# Minibinder substitutions against a Streptomycetaceae recombinase-type protein

The target was a resolvase/invertase-type recombinase catalytic domain-containing protein from Streptomycetaceae.

Target sequence: MVYVCEPDAVVAGRRAEVCRTHAAHRTWWVVDTVIEEQPGLPLQERPGWQRVRTALAQGEVGIVITWDPATVAAGLEDFQALQASFRSRGAVLVAATGTPEAPPPRHDTTA

Starting binder: SEEARRRLERYIARLVRKAVRVMRRYGVSEEEIREFLRFARENEDNVDEIEADFFSRLRRVLGPRNRGIIRRIFREL

Predicted structure:
């Protein structure tokens, strides 16, 4: 599933196309594209994001692709927390752009 | 830094070995595993992409009804 959140419809359409190309190069099957209609709302209040959450809960989608981490999170830590929430549901959240740096290993060995 | 790069490389190597073991356990074909290994080499610095590719191949074999198994697998990585 592709999720984009941009106030400019032309930019939103182009970013959705980049995300679909990202999935196609990886043979990930894109089952739906969600262009957020209310990009100014907090994530939990966004109608498009509610559709993503419903698809995850129903097991209809396993991978969600967003343009960048800022699409769904205020910063990298918040994005990583959201990714952990997806993993706890047996799903994966990835960004098509915006995080080329190597993150520290996510491991529960720290006290 | 070179030290941080080496830690990442070791982490990814462990992830890939565990992923291959899991894929074999649940009946992912050797051809699919070979494609995953090629993808991992092409994306050697991107943990998120490697995890996503592994998950996509595992999910194709297990299907949507096996979410509990997939969740357990993610906890064990």
């Amino acid at each position: 599933m592709v999720y984009v959140c941009e106030p400019d419809a032309v930019v939103a359409g182009r970013r959705a196309e980049v995300c679909r190309t990202h999935a196609a190069h990886r043979t990930w099957w894109v089952v739906d594209t969600v262009i957020e209609e209310q990009p100014g709302l907090p994530l939990q209040e966004r109608p498009g994001w509610q559709r993503v959450r419903t698809a995850l809960a129903q097991g209809e989608v396993g991978i969600v692709i967003t343009w960048d981490p800022a699409t769904v999170a205020a910063g990298l830590e918040d994005f990583q927390a959201l990714q952990a929430s997806f993993r706890s549901r047996g799903a994966v959240l990835v960004a098509a752009t915006g995080t080329p740096e190597a993150p520290p290993p996510r491991h529960d060995t720290t006290a | 830094s070179e030290e941080a790069r080496r830690r990442l490389e070791r982490y990814i190597a462990r992830l890939v070995r565990k992923a291959v073991r899991v894929m074999r356990r649940y009946g992912v074909s050797e051809e699919e595993i070979r494609e995953f290994l090629r993808f991992a080499r092409e994306n050697e610095d991107n943990v998120d992409e490697i995890e996503a590719d592994f998950f996509s191949r595992l999910r194709r074999v297990l299907g949507p009804r096996n979410r509990g198994i997939i969740r357990r697998i993610f906890r064990e990585l």

All structures and binding effects here were predicted rather than measured, and may be mistaken.

## Helix 3 and its surroundings

The first mutant, D45G, removed a binder loop carboxylate that grazed target P100. Predicted binding was essentially unchanged, so the starting design remained the incumbent, the best so far. The glycine had no lasting contact with the target, and the aspartate had probably contributed little.

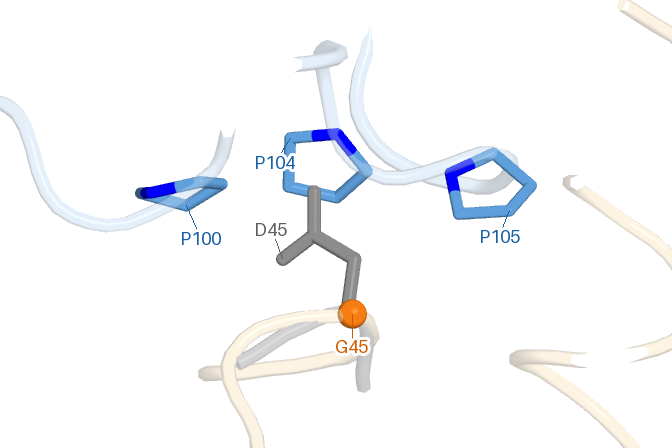
D45G near target P100, P104 and P105, with the old side chain in gray, the new one in orange and target residues in blue. Here and below, any dashes link polar atoms that lie close in one sampled model; the text counts only contacts that most of the models share.

The next mutant combined F55R, R59P and N66P. In binder helix 3, F55 had rested against target G62, I63, G90 and V92, while R59 hydrogen-bonded to the backbone of target G59. Binder loop residue N66 had no regular partner. Computed binding went down sharply, and the binder could not be placed reliably. A charge on a nonpolar patch or a proline in a helix could each have been responsible.

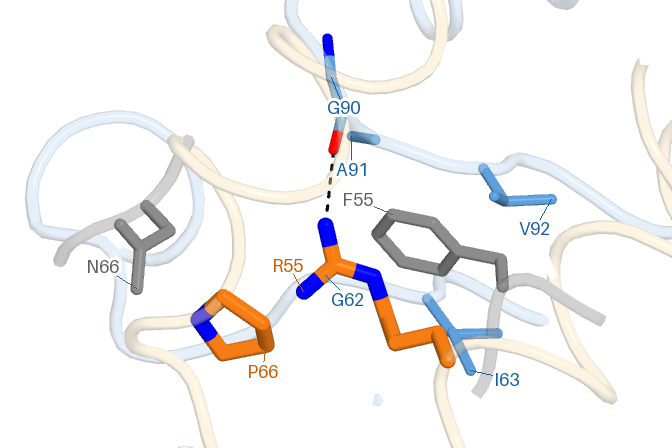
F55R and N66P, with target G62, I63, G90, A91 and V92.

A52I, F55Y and F74E altered binder residues lying against target W28, the patch around I63, and G90 and V92, respectively. The predicted effect was strongly negative, again with no trustworthy bound arrangement. Burying a carboxylate at 74 or crowding position 52 might explain this, but neither was tested alone.

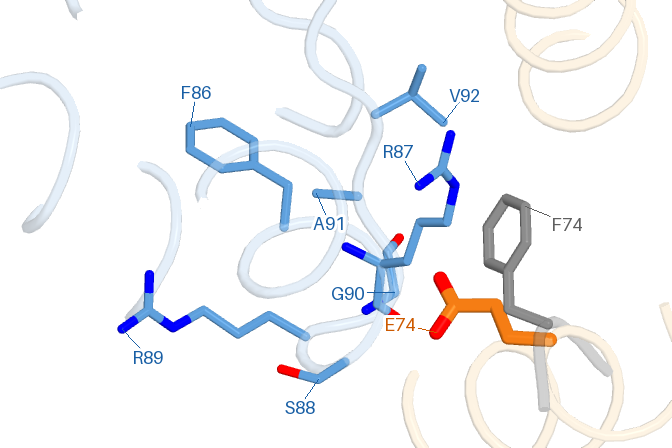
F74E laid onto the earlier design's pose, with target residues F86 through V92.

E51Y replaced a helix 3 glutamate that formed a salt bridge with target R87. This mutant came out far ahead in the prediction and became the incumbent. The tyrosine lay against target R87 and V92, and the binder settled differently, bringing its A52 against target I63 and V92 while its F55 left V92. A ring can cover both an arginine's flank and a valine, which probably offered more than an exposed ion pair.

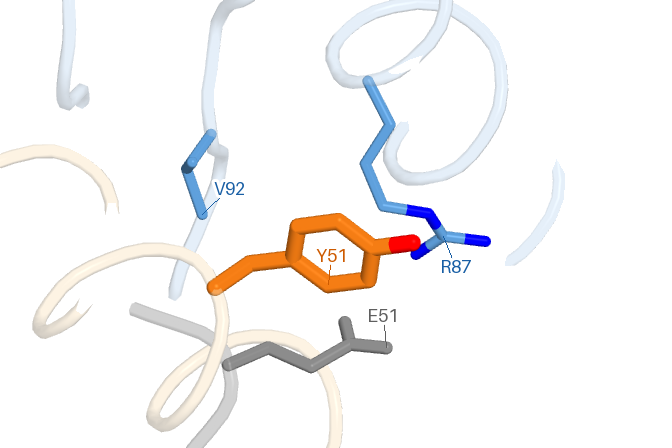
E51Y beside target R87 and V92.

D45G was tried again on the new incumbent, where the aspartate had no consistent target partner. The predicted effect was neutral, and the substitution was not kept. The glycine only brushed target E101 and A102, suggesting that this loop position was peripheral.

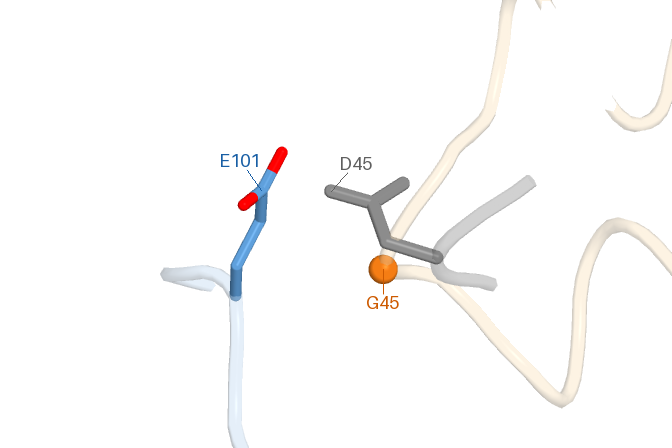
D45G beside target E101.

## Helix 1 and the target's proline-rich tail

L8Y changed a helix 1 leucine that, in the incumbent, made no sustained contact with the target. Predicted binding was stronger, and the substitution was carried forward. The tyrosine reached target P103 and P104. Aromatic faces stack well on proline rings, so the longer side chain probably added a useful contact on the tail.

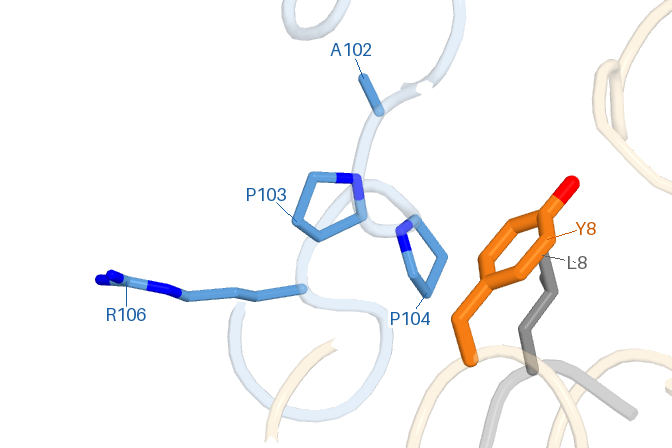
L8Y with target A102, P103, P104 and R106.

## Around target R87 and G59

Y51R exchanged the binder ring covering target R87 and V92 for a positive side chain. Computed binding fell steeply. The arginine still touched R87, now placing like charges together, but no longer covered V92. Binder D48 also lost its salt bridge to target R87. Repulsion and lost nonpolar contact were the likely causes.

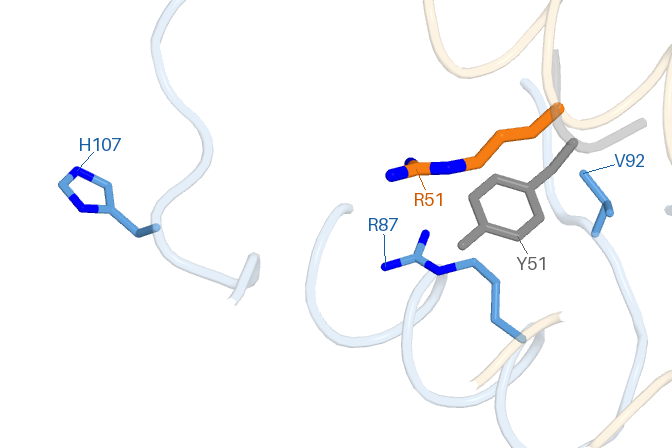
Y51R with target R87, V92 and H107.

F74W enlarged a helix 4 ring that sat against target R87, G90, A91 and V92. It was computed to be highly unfavorable. The tryptophan hydrogen-bonded to the backbone of target R87 and touched S88, but left A91 and V92, while binder F55 came away from target G62 and I63. The indole was probably too bulky to fit without disturbing its neighbor.

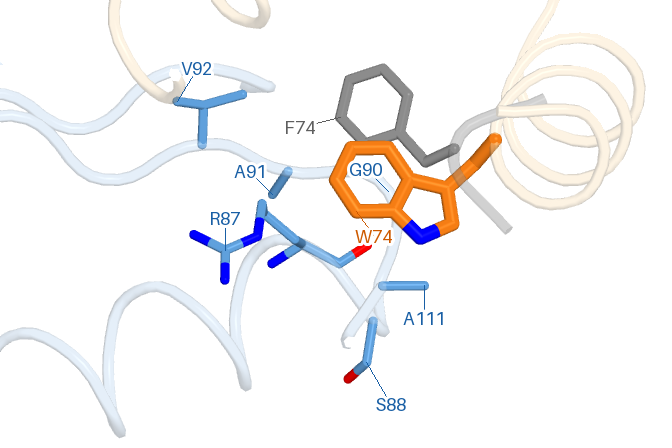
F74W with target R87, S88, G90, A91, V92 and A111.

R59F replaced a helix 3 arginine that by then only skimmed target G59. Predicted binding was much weaker. The phenylalanine found no stable partner, and the contacts did not explain so large a loss.

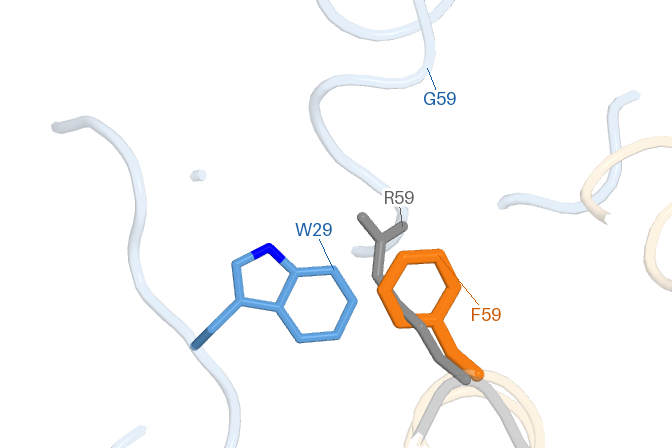
R59F near target W29 and G59.

## Helix 1 and the rim of the interface

Y11L changed a helix 1 tyrosine with no persistent target contact in the incumbent. The mutant came out behind in the prediction. The leucine made no contact either, but the binder moved and its Y8 lost target P103 and P104. Binder Y11 may have helped indirectly, by positioning that neighboring ring.

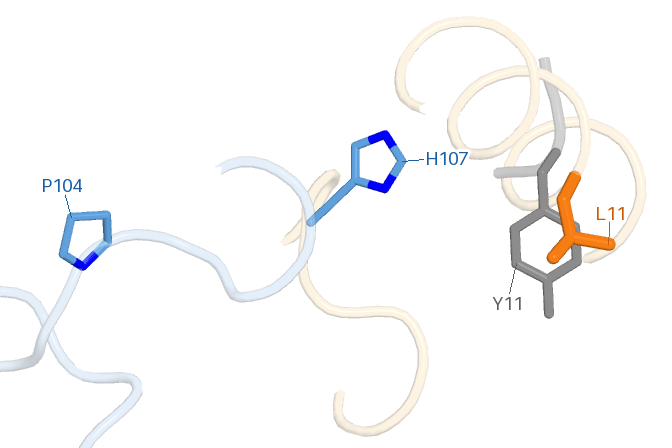
Y11L near target P104 and H107.

A4L, D53E and R67V came together. Binder A4 and D53 had lightly touched target P103 and W28, respectively, while R67 in helix 4 hydrogen-bonded to the backbone of target A57 and lay along Q58 and G59. Computed binding went down. In the repositioned binder, L4 had no partner, E53 hydrogen-bonded to target W28, and V67 touched target G59 and V61. Losing the arginine's backbone hydrogen bond may have mattered, though its share could not be separated.

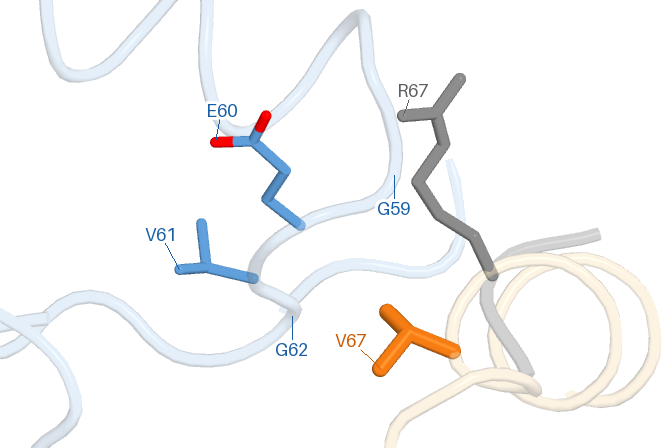
R67V, with the old binder laid onto the new pose, near target G59, E60, V61 and G62.

A4N put an amide in place of the binder alanine that grazed target P103. Predicted binding stayed level, and the incumbent was retained. The asparagine did not engage the target, consistent with a position outside the main interface.

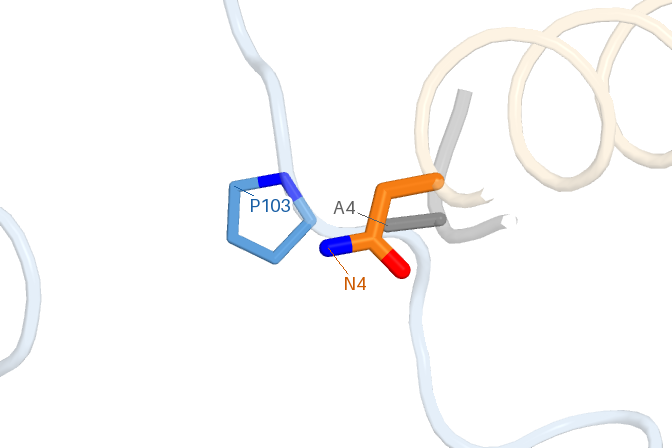
A4N near target P103.

## The site at target H22 and R26

One mutant carried R5G, E49Q and D53I. Binder E49, in helix 3, had hydrogen-bonded to target H22, formed a salt bridge with R26 and touched V94. Binder R5 and D53 had only brushed target E101 and W28, respectively. The predicted effect was negative and large. Q49 hydrogen-bonded to target H22 and R26 but could not form a salt bridge, G5 made no contact, and I53 made only glancing ones. The missing charge was a plausible cause, although glycine could also have loosened helix 1.

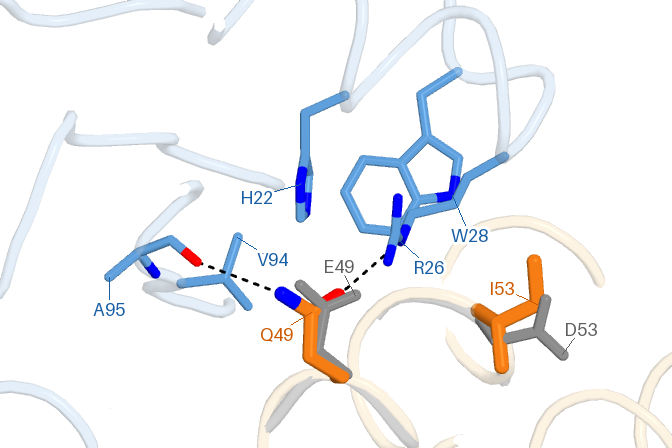
E49Q and D53I with target H22, R26, W28, V94 and A95.

E49S changed only that glutamate, the partner of target H22, R26 and V94. This mutant finished far behind in the prediction. The serine reached neither H22 nor R26 and scarcely met V94. Together with the glutamine mutant, this suggested that the site needed both length and negative charge.

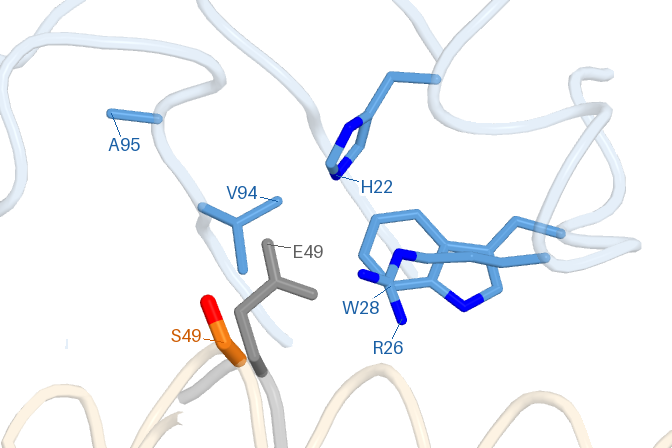
E49S with target H22, R26, W28, V94 and A95.

## Helices 3 and 4 and the nearby loop

D48A, F55L and R75Y were combined. Binder D48 had hydrogen-bonded to target Q83 and paired with R87, F55 had covered target G62 and I63, and R75 had grazed target S88. Computed binding hardly moved, and none was kept. A48 and Y75 made only faint contacts, while L55 lay against target G62, A91 and V92. Either the aspartate's polar bonds were dispensable or another substitution offset their loss.

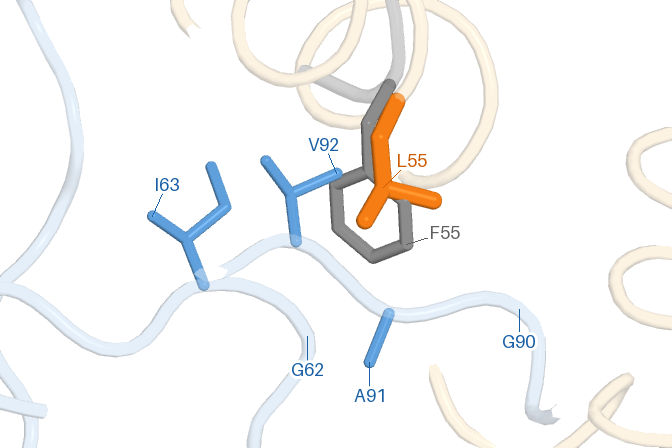
F55L with target G62, I63, G90, A91 and V92.

N46T altered a binder loop asparagine in slight contact with target T99. It was computed to be unfavorable. The threonine sat more firmly against T99, but binder Y8 lost target P103. The branched side chain may have gained one contact at the expense of a more useful one.

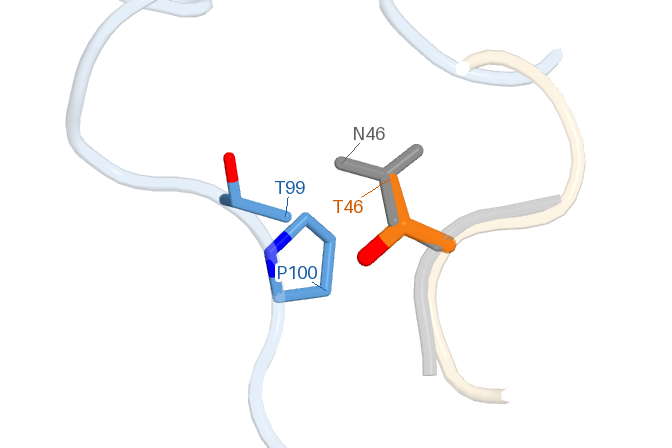
N46T beside target T99 and P100.

R71I replaced a helix 4 arginine lying against target R89. The prediction showed no real difference, so the incumbent stood. Isoleucine kept that contact, though binder R67 slipped off target G59. Position 71 apparently did not depend on its charge.

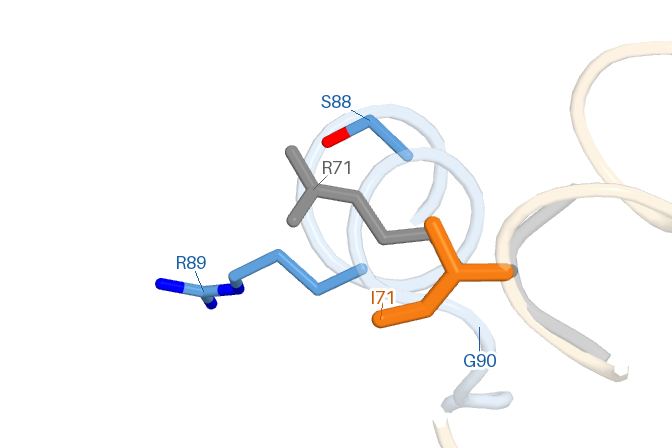
R71I with target S88, R89 and G90.

R5L, F55Y and F74V arrived together. Binder R5 had skimmed target E101, F55 had covered target G62 and I63, and F74 had spanned target R87, G90, A91 and V92. Computed binding went up, making this the incumbent. L5 had no target partner, Y55 kept the phenylalanine's contacts, and V74 touched only target G90. Binder R60 gained a hydrogen bond to target T27, binder R67 gained one to the backbone of target G59, and binder R75 met target S88. A smaller residue at 74 may have let the helices settle closer, but no substitution could be credited alone.

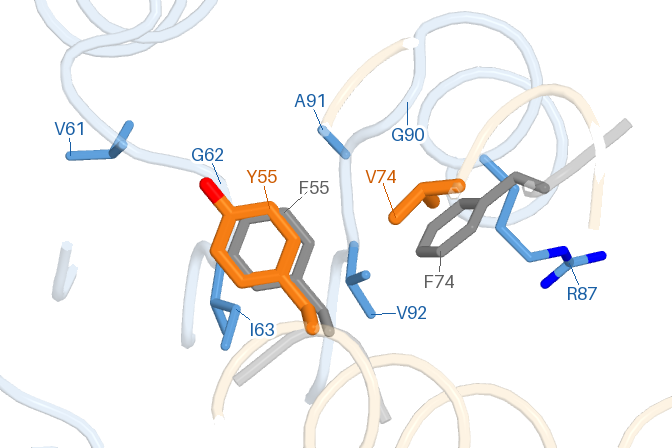
F74V and F55Y with target V61, G62, I63, R87, G90, A91 and V92.

## What the target wants from a binder

The best design carried R5L, L8Y, E51Y, F55Y and F74V. Its interface was modelled with confidence, and its predicted binding was far stronger than the starting design's.

Final binder: SEEALRRYERYIARLVRKAVRVMRRYGVSEEEIREFLRFARENEDNVDEIYADFYSRLRRVLGPRNRGIIRRIVREL

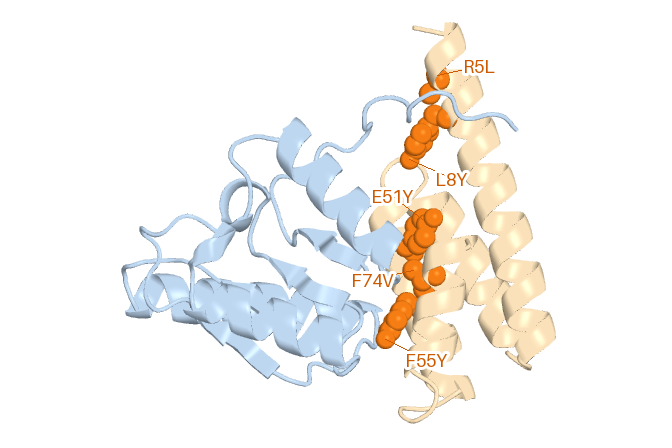
The whole final complex, with the target in pale blue, the binder in pale orange and side chains that differ from the start as orange spheres.

The predictions favored an interface centered on binder helix 3, with glutamate at 49 to meet target H22 and R26, and tyrosine at 51 to cover target R87 and V92. Binder 55 suited a ring over target G62 and I63, although leucine was tolerated in combination. Alanine remained at binder 52, against target W28 and I63, but was never varied alone.

In helix 4, the predictions favored a nonpolar residue no larger than phenylalanine at 74, over target G90. The best design also kept binder R67 bonded to the target backbone. In helix 1, tyrosine at 8 was preferred against the target's prolines. Keeping binder Y11, N46 and R59 was favored too, despite their sparse direct contacts, while positions 4, 45 and 71 each accepted a single substitution with little predicted effect.

The predictions argued against shortening binder 49 and probably against neutralizing it, against positive charge at 51, and against tryptophan at 74. Charged residues at 55 or 74 and proline in helix 3 were also suspect, though tested only in combination. A new contact was not enough to raise predicted binding when it came with the loss of others nearby.